The binder covers a stretch of β-sheet and its adjoining loops on a 4'-phosphopantetheinyl transferase superfamily protein from Mycoplasmatota. Hydrophobic side chains run across this surface, bordered by polar and charged groups. The binder is a 74-residue miniprotein with three helices. Every structure and outcome described here is computed, not measured.

Target sequence: MNIGVDLVELNRFSSKNEKFFKRFMHEEEFAKFSQLNSKNQKIVYAASIWGIKEAMFKADNNYAKFAEFYIQRDENDQFWVHPNFDITISHTGRLLVAIVSKKNK

Starting binder: MSLEELTAEELDEIESEALEEARKLGLTSKKDLDIIEVLAYRALAKLYKRKGNAEMAEVIEEQIEEEVKKIESQ

The predicted pose of the binder on its target:
Amino acid sequence: MNIGVDLVELNRFSSKNEKFFKRFMHEEEFAKFSQLNSKNQKIVYAASIWGIKEAMFKADNNYAKFAEFYIQRDENDQFWVHPNFDITISHTGRLLVAIVSKKNK
Amino acid sequence: MSLEELTAEELDEIESEALEEARKLGLTSKKDLDIIEVLAYRALAKLYKRKGNAEMAEVIEEQIEEEVKKIESQ
């Protein structure tokens, strides 16, 4: 089954430097991350990227080099998109669940 | 089954993977596990609504309501 799931504690992304985030963020993702104005927005964004990429790797081991690919927001900035996966997340202030499903082509 | 409709087996796999990740993080209390399950179902409901599958989204939302009621009745 081509489904991946990851669970992330949001606090792991608190008080981290740029080098930490650049290890798993593509250049375009880091640029967007840097433009966010609130600490909470940055933490949720980072946790989302990490959780989605971990889930993608579990579903397809070809997605192992996290900084070398990127995921996008849809045109209305409401949900995450990628050409090869359906992506969904939910979170509280503490925990985030990411679920991805590999698309058939 | 594809993403268009989840089987009971696929739902069980998603829950099992979420619980495995919870164990790795040391999240073993009933409250934490119940919250994680609700989060997983909420994520799935959002996906099916976005894809226009109202029937599957409603099934999942009913499951969420049952889980929340169990949590609130404790």

The binder's first helix lies along the target strand carrying Ile3, Val5 and Leu7. Its second helix follows the target from Asp86 to Arg94 and reaches Leu95, Val97 and Ile99 on the neighboring strand. Each round makes substitutions in the running best, initially this starting design, and is compared with it.

Round 1 tries E10D/L44Y. Glu10, in the first helix, rests against target Met1, and Leu44, in the second, against target Ile99. The pair is predicted to be very harmful. Asp10 shifts to target Ile3, Tyr44 only grazes Ile99, and the binder's Leu39 loses a backbone hydrogen bond to target Ser90. The ring may fit poorly where leucine sat, though either substitution could be responsible.

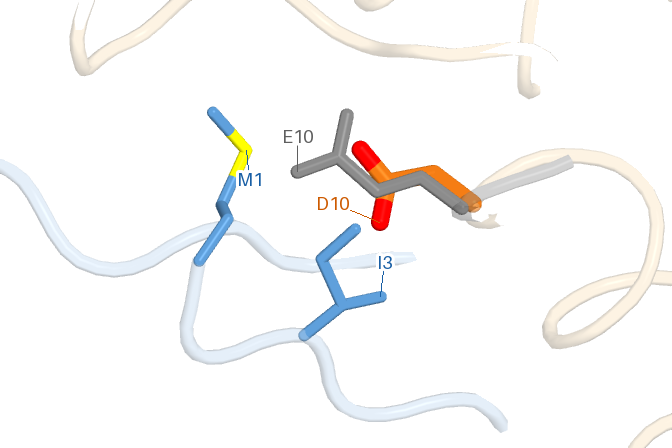
E10D beside target Met1 and Ile3, with the old side chain gray, the new one orange and target residues blue. These views use one predicted model apiece and draw its polar contacts as dashes; the text counts only contacts that most of the models share.

Round 2 makes M1Q/E10K. The binder's own Met1 has no lasting partner, while Glu10 touches the target's Met1. This design is superior by the score and becomes the running best. Neither new residue holds a contact, so the interface does not explain the gain, although reversing a charge could alter longer-range electrostatics.

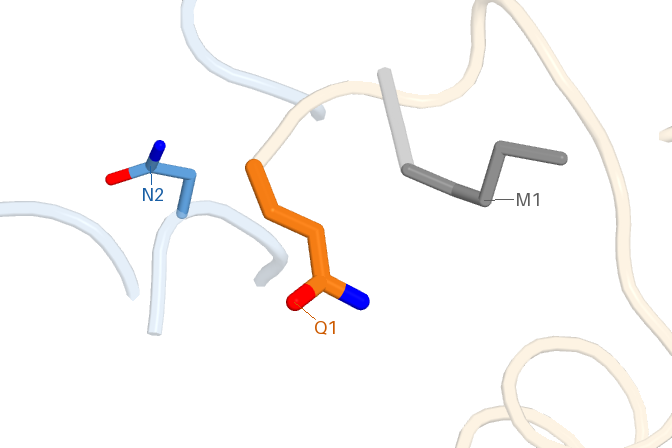
M1Q near target Asn2, with the old binder superimposed on the new pose.

In round 3, E4D/L44D/L47F alters Glu4, which brushes target Asn104, Leu44 on target Ile99, and second-helix Leu47 on target Asp86 and Thr88. The result is far inferior by the score, and the binder cannot be placed reliably. Putting a carboxylate against hydrophobic Ile99 is one plausible cost.

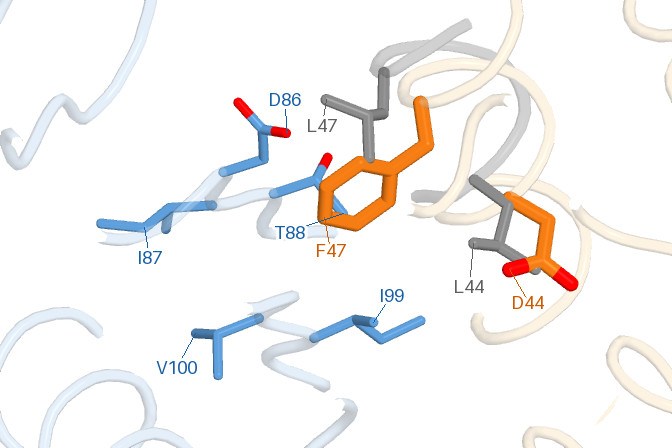
L47F and L44D with target Asp86, Thr88 and Ile99.

Round 4 brings I14F/A40W/L47M. First-helix Ile14 lies on target Ile3 and Ile99, Ala40 skims target Ser90, Val97 and Ile99, and Leu47 meets Asp86 and Thr88. Together they are predicted to be very harmful. Phe14 reaches target Ile3 and Val5, Trp40 reaches Val5 and Ile99, and Met47 spreads across both strands, but the binder's Ala43 and Leu44 lose packing. The added bulk probably disturbs a close fit.

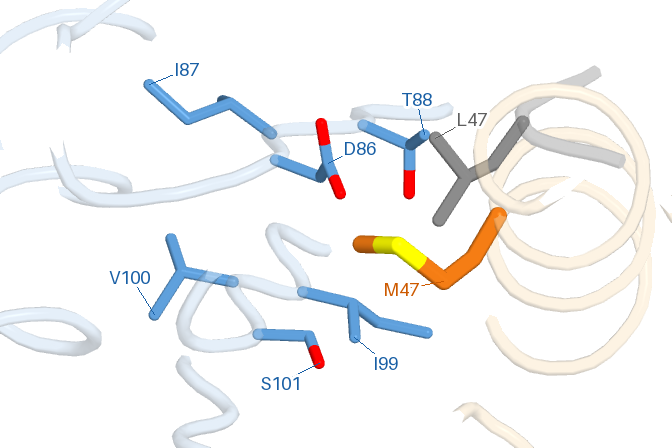
L47M among target Asp86, Thr88, Ile99 and Ser101.

D12K/I14A/L44Y follows in round 5. Asp12 has no regular partner, whereas Ile14 and Leu44 share target Ile99, with Ile14 also on Ile3. By the score, the variant is inferior. Tyr44 now lies against target Ile3 and Ile99, while Ala14 scarcely reaches the sheet. The tyrosine may occupy some of the vacated space without making up for the isoleucine.

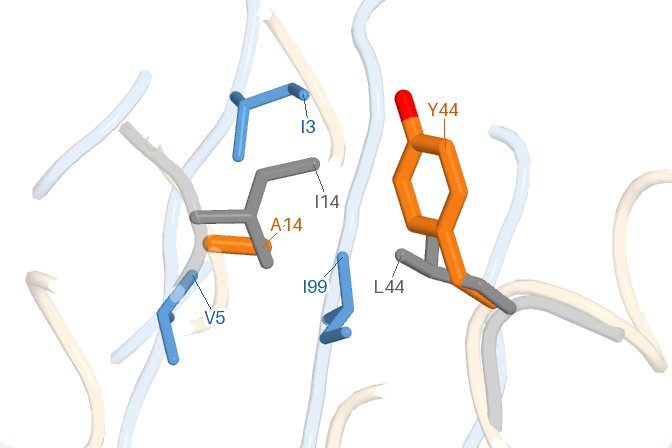
I14A and L44Y over target Ile3, Val5 and Ile99.

Round 6 tests Q1M/L3F at the binder's N-terminus, where Gln1 is free and Leu3 touches target Ile3 and Ser101. The change is predicted to be harmless, with no clear gain, and is not kept. Phe3 retains only Ser101 and the new methionine finds no partner, suggesting that this end is tolerant.

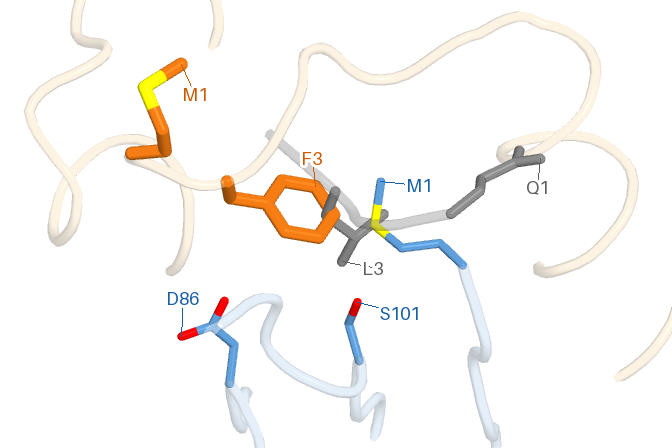
L3F and Q1M near target Met1, Asp86 and Ser101, with the old binder superimposed.

Round 7 combines K10E/I60S. Neither Lys10 nor third-helix Ile60 maintains contact with the target. The prediction is that this is very harmful. The binder adopts another pose, with both new residues still unengaged. Restoring the negative charge may matter, or serine may weaken the binder's own fold; the contacts cannot say.

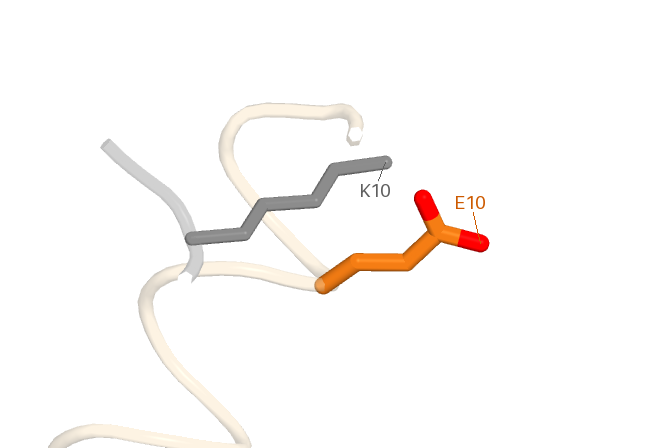
K10E, with the old binder superimposed and no target residue close enough to draw.

Round 8 introduces E4L/I35L/L39F. Glu4 and Ile35 only brush target Asn104 and Thr92, respectively. Leu39, in the second helix, nestles among target Ser90, His91, Thr92, Leu95 and Val97. The design scores as far inferior. Leu4 and Leu35 lose touch, and Phe39 keeps only Thr92, probably because a rigid ring cannot settle into the same niche.

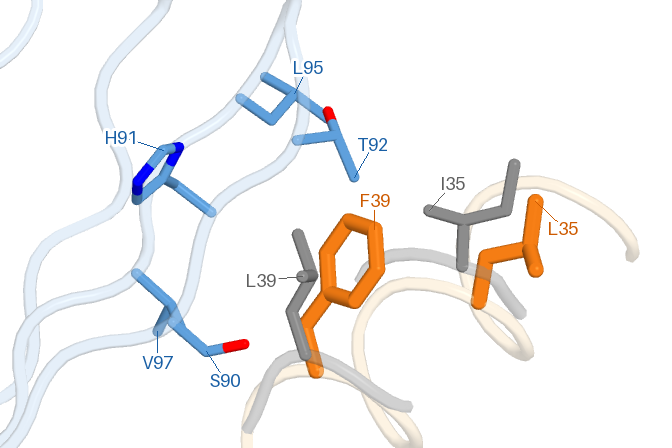
L39F and I35L by target Ser90, His91, Thr92, Leu95 and Val97.

In round 9, L27P/L47Q replaces a loop leucine that touches target Leu95 and the helical leucine on target Asp86 and Thr88. This is predicted to be very harmful, and no trustworthy arrangement emerges. Proline could distort the turn between the helices, while glutamine makes a nonpolar contact polar.

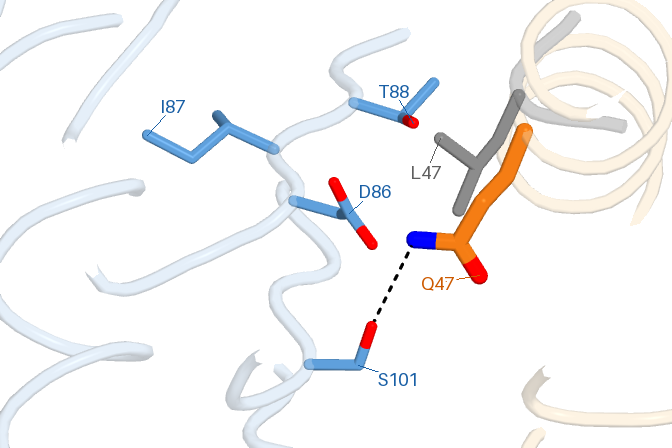
L47Q beside target Asp86, Ile87, Thr88 and Ser101.

Round 10 applies E13R/A43W. Glu13 grazes target Met1. Ala43, midway along the second helix, sits against target Thr88 and Ile89, with a backbone hydrogen bond to Thr88. The outcome is far inferior by the score. Arg13 skims the target's N-terminus and Trp43 meets Thr88 and Ile99, but the binder's Ile14, Ile36 and Leu44 each lose a hydrophobic contact. Tryptophan may wedge the helix away from the sheet.

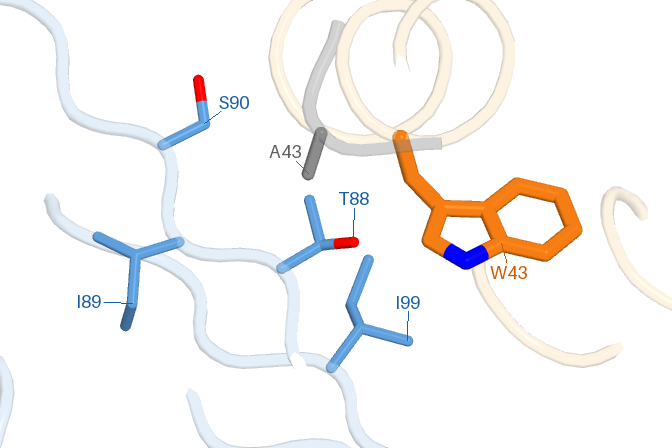
A43W against target Thr88, Ile89, Ser90 and Ile99.

Round 11 uses I35L/A43L/R50K. Ile35 lightly touches target Thr92, Ala43 adjoins Thr88 and Ile89, and second-helix Arg50 leans on target Phe79 while hydrogen-bonding to the Ile87 backbone. The trio is predicted to be very harmful, leaving the binder's position uncertain. Leucine may crowd position 43, and lysine lacks arginine's flat hydrogen-bonding group.

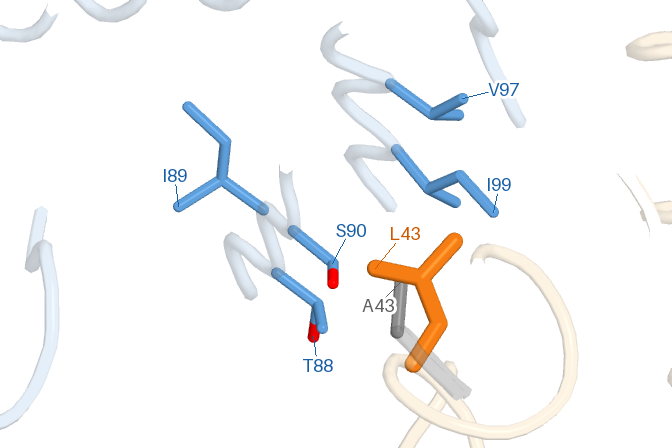
A43L with target Thr88, Ser90, Val97 and Ile99.

Round 12 examines A8E/I14V/Q63K. Ala8 in the first helix and Gln63 in the third have no steady partners, while Ile14 touches target Ile3 and Ile99. The combination is predicted to be helpful and becomes the running best. Val14 lies on target Val5 and Ile99, and Glu8 and Lys63 remain free. The binder's Ala43, Lys46 and Leu47 gain packing with target Ile99, Thr88 and Ser101, respectively, though some other contacts go. Valine may allow a snugger fit while staying hydrophobic, but its contribution is not isolated.

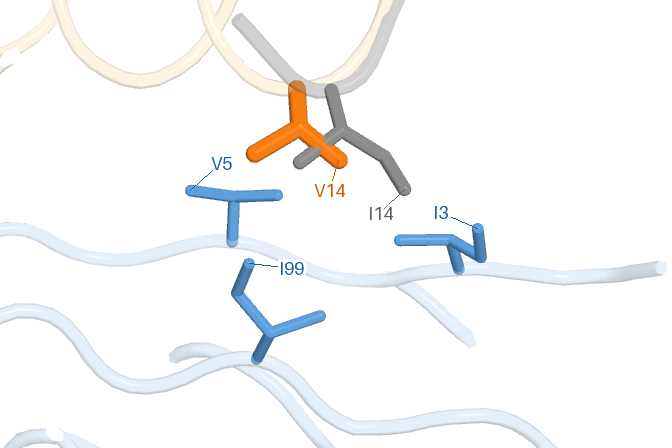
I14V facing target Ile3, Val5 and Ile99.

Round 13 makes D32E/L39I/A43V along the second helix. Asp32 forms a salt bridge with target Arg94, Leu39 fills its niche, and Ala43 now sits on target Ile99. The score rates this far inferior. Glu32 loses the bridge and Ile39 keeps only target Thr92 and Val97. Val43 touches more of the sheet than alanine did, but may thereby hold the helix off it.

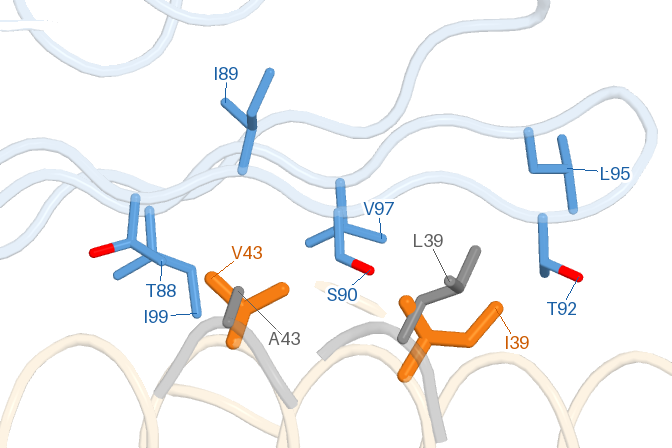
A43V and L39I with target Thr88, Ser90, Thr92, Val97 and Ile99.

For round 14 the substitutions are I36V/A43F/R50H. Ile36 spans target Leu7 and Leu95, Ala43 meets Ile99 and Thr88, and Arg50 lies on Phe79 while bonding to the backbones of target Trp80 and Ile87. They are predicted to be very harmful, and no dependable complex results. Crowding at 43 is again plausible, as is lost reach at 36 and 50.

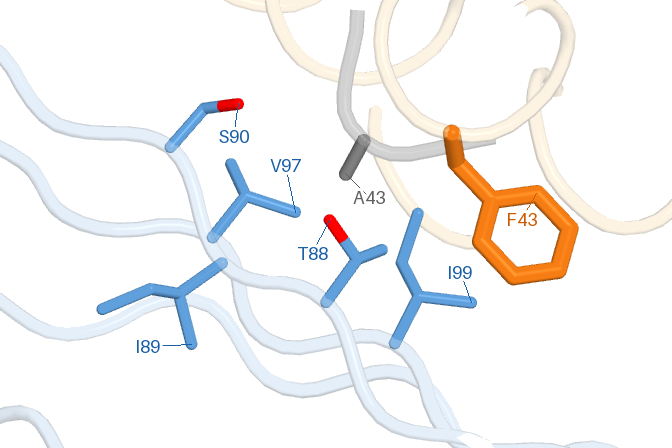
A43F beside target Thr88, Ser90, Val97 and Ile99.

Round 15 tries L27H/L39I/L47A. Leu27 skims target Leu7, Glu9, Arg94 and Leu95, Leu39 occupies its niche, and Leu47 covers target Asp86, Thr88 and Ser101. By the score this is far inferior. His27 gains a hydrogen bond to target Glu9 and presses on Leu95, but Ile39 misses His91 and Leu95, and Ala47 keeps only Thr88. The lost packing likely outweighs the new bond.

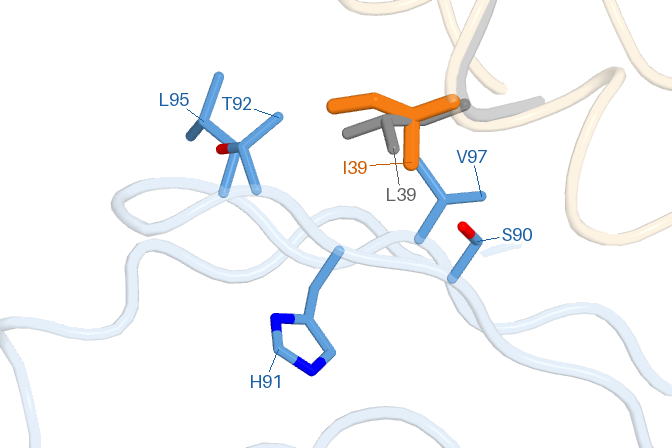
L39I among target Ser90, His91, Thr92, Leu95 and Val97.

In round 16, L39F/R42E changes the same niche-filling leucine and nearby Arg42, which grazes target Ser90. The predicted effect is very harmful. Glu42 hydrogen-bonds to Ser90, yet Phe39 touches only target Thr92 and Leu95, and the salt bridge from binder Asp32 disappears. As in round 8, the ring seems a poor match for the site.

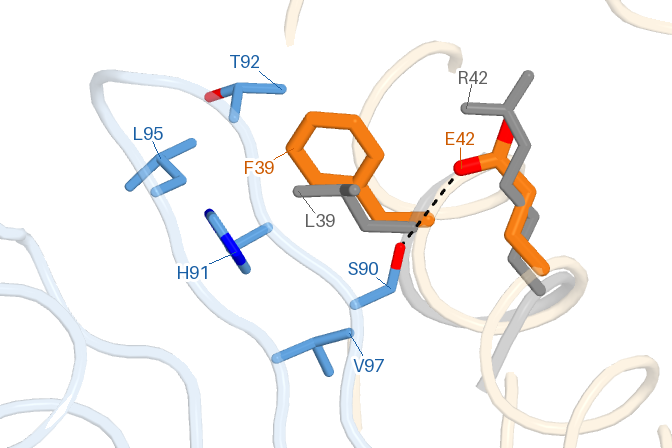
L39F and R42E near target Ser90, Thr92 and Leu95.

Round 17 introduces V14T/L25V/K51S. Val14 rests on target Val5 and Ile99, and first-helix Leu25 on target Leu7. Second-helix Lys51 forms a salt bridge with target Asp86 and a hydrogen bond with Ser101. The variant is far inferior by the score. Thr14 keeps only Ile99, Val25 hardly reaches Leu7, and Ser51 loses both partners. Shorter or more polar side chains probably weaken all three sites.

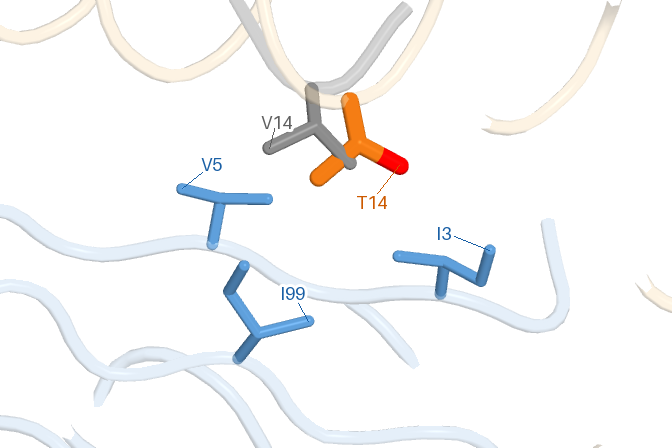
V14T over target Ile3, Val5 and Ile99.

Round 18 pairs K10E/I35E. Lys10 lightly touches target Ile3, and Ile35 brushes target Thr92 and Leu95. This is predicted to be very harmful. The binder docks differently, with neither glutamate engaged. Both returns to Glu10 have changed the pose, hinting at a role for charge, though each came with another substitution.

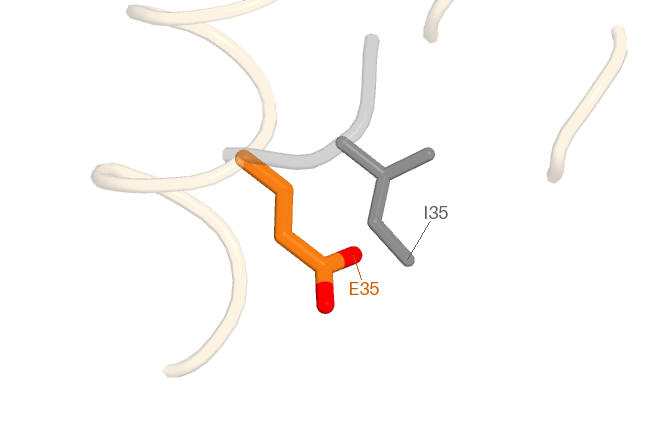
I35E, with the old binder superimposed and no target residue within drawing range.

Round 19 tests A43S/R50S/K51L. Ala43 adjoins target Thr88 and Ile99, Arg50 engages Phe79, Trp80 and Ile87, and Lys51 engages Asp86 and Ser101. The design is inferior by the score. Ser43 keeps Ile99 and adds hydrogen bonds to target Ser90 and the Val97 backbone, so a small polar residue may fit. However, Ser50 only grazes target Asp86, and Leu51 touches it without a salt bridge, which may explain the decline.

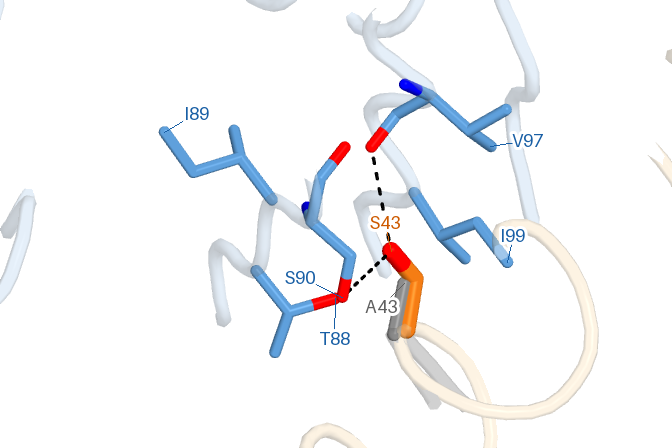
A43S with target Thr88, Ser90, Val97 and Ile99.

The overall best is the round 12 design, carrying M1Q/A8E/E10K/I14V/Q63K. It is far superior to the start by the score, and its interface is predicted with confidence.

Final binder: QSLEELTEEKLDEVESEALEEARKLGLTSKKDLDIIEVLAYRALAKLYKRKGNAEMAEVIEEKIEEEVKKIESQ

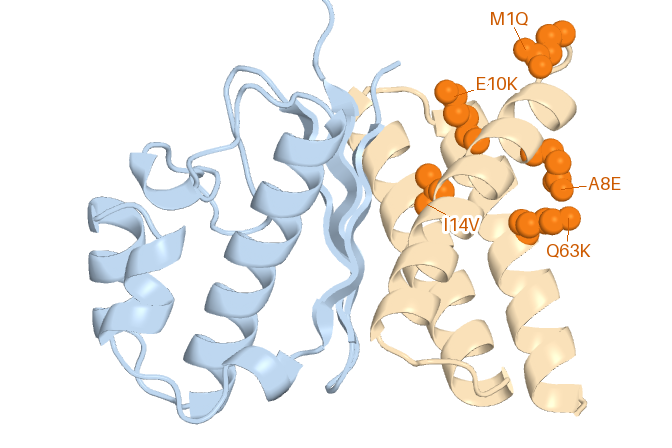
The final complex, with the target pale blue, the binder pale orange and the side chains that differ from the start as orange spheres.

For this target, the predictions favor modestly sized aliphatic side chains lying close to the sheet, although every round changed several positions and single assignments remain inferences. On the binder, that means Val14 over target Val5 and Ile99, Leu25 and Ile36 over target Leu7, Leu39 in the niche around target Thr92, and Leu47 across target Asp86, Thr88 and Ser101. Position 43 appears to need a very small residue such as alanine.

At the rim, the predictions favor keeping the binder's Asp32 opposite target Arg94, Glu21 opposite Lys58, Lys51 opposite Asp86, and Arg50 against Phe79 and the nearby backbone. Lysine looks preferable to an acid at position 10. They argue against aromatic rings at 14, 39, 40, 43, 44 and 47, against making the hydrophobic contacts polar, and against trading established packing or salt bridges for a new hydrogen bond.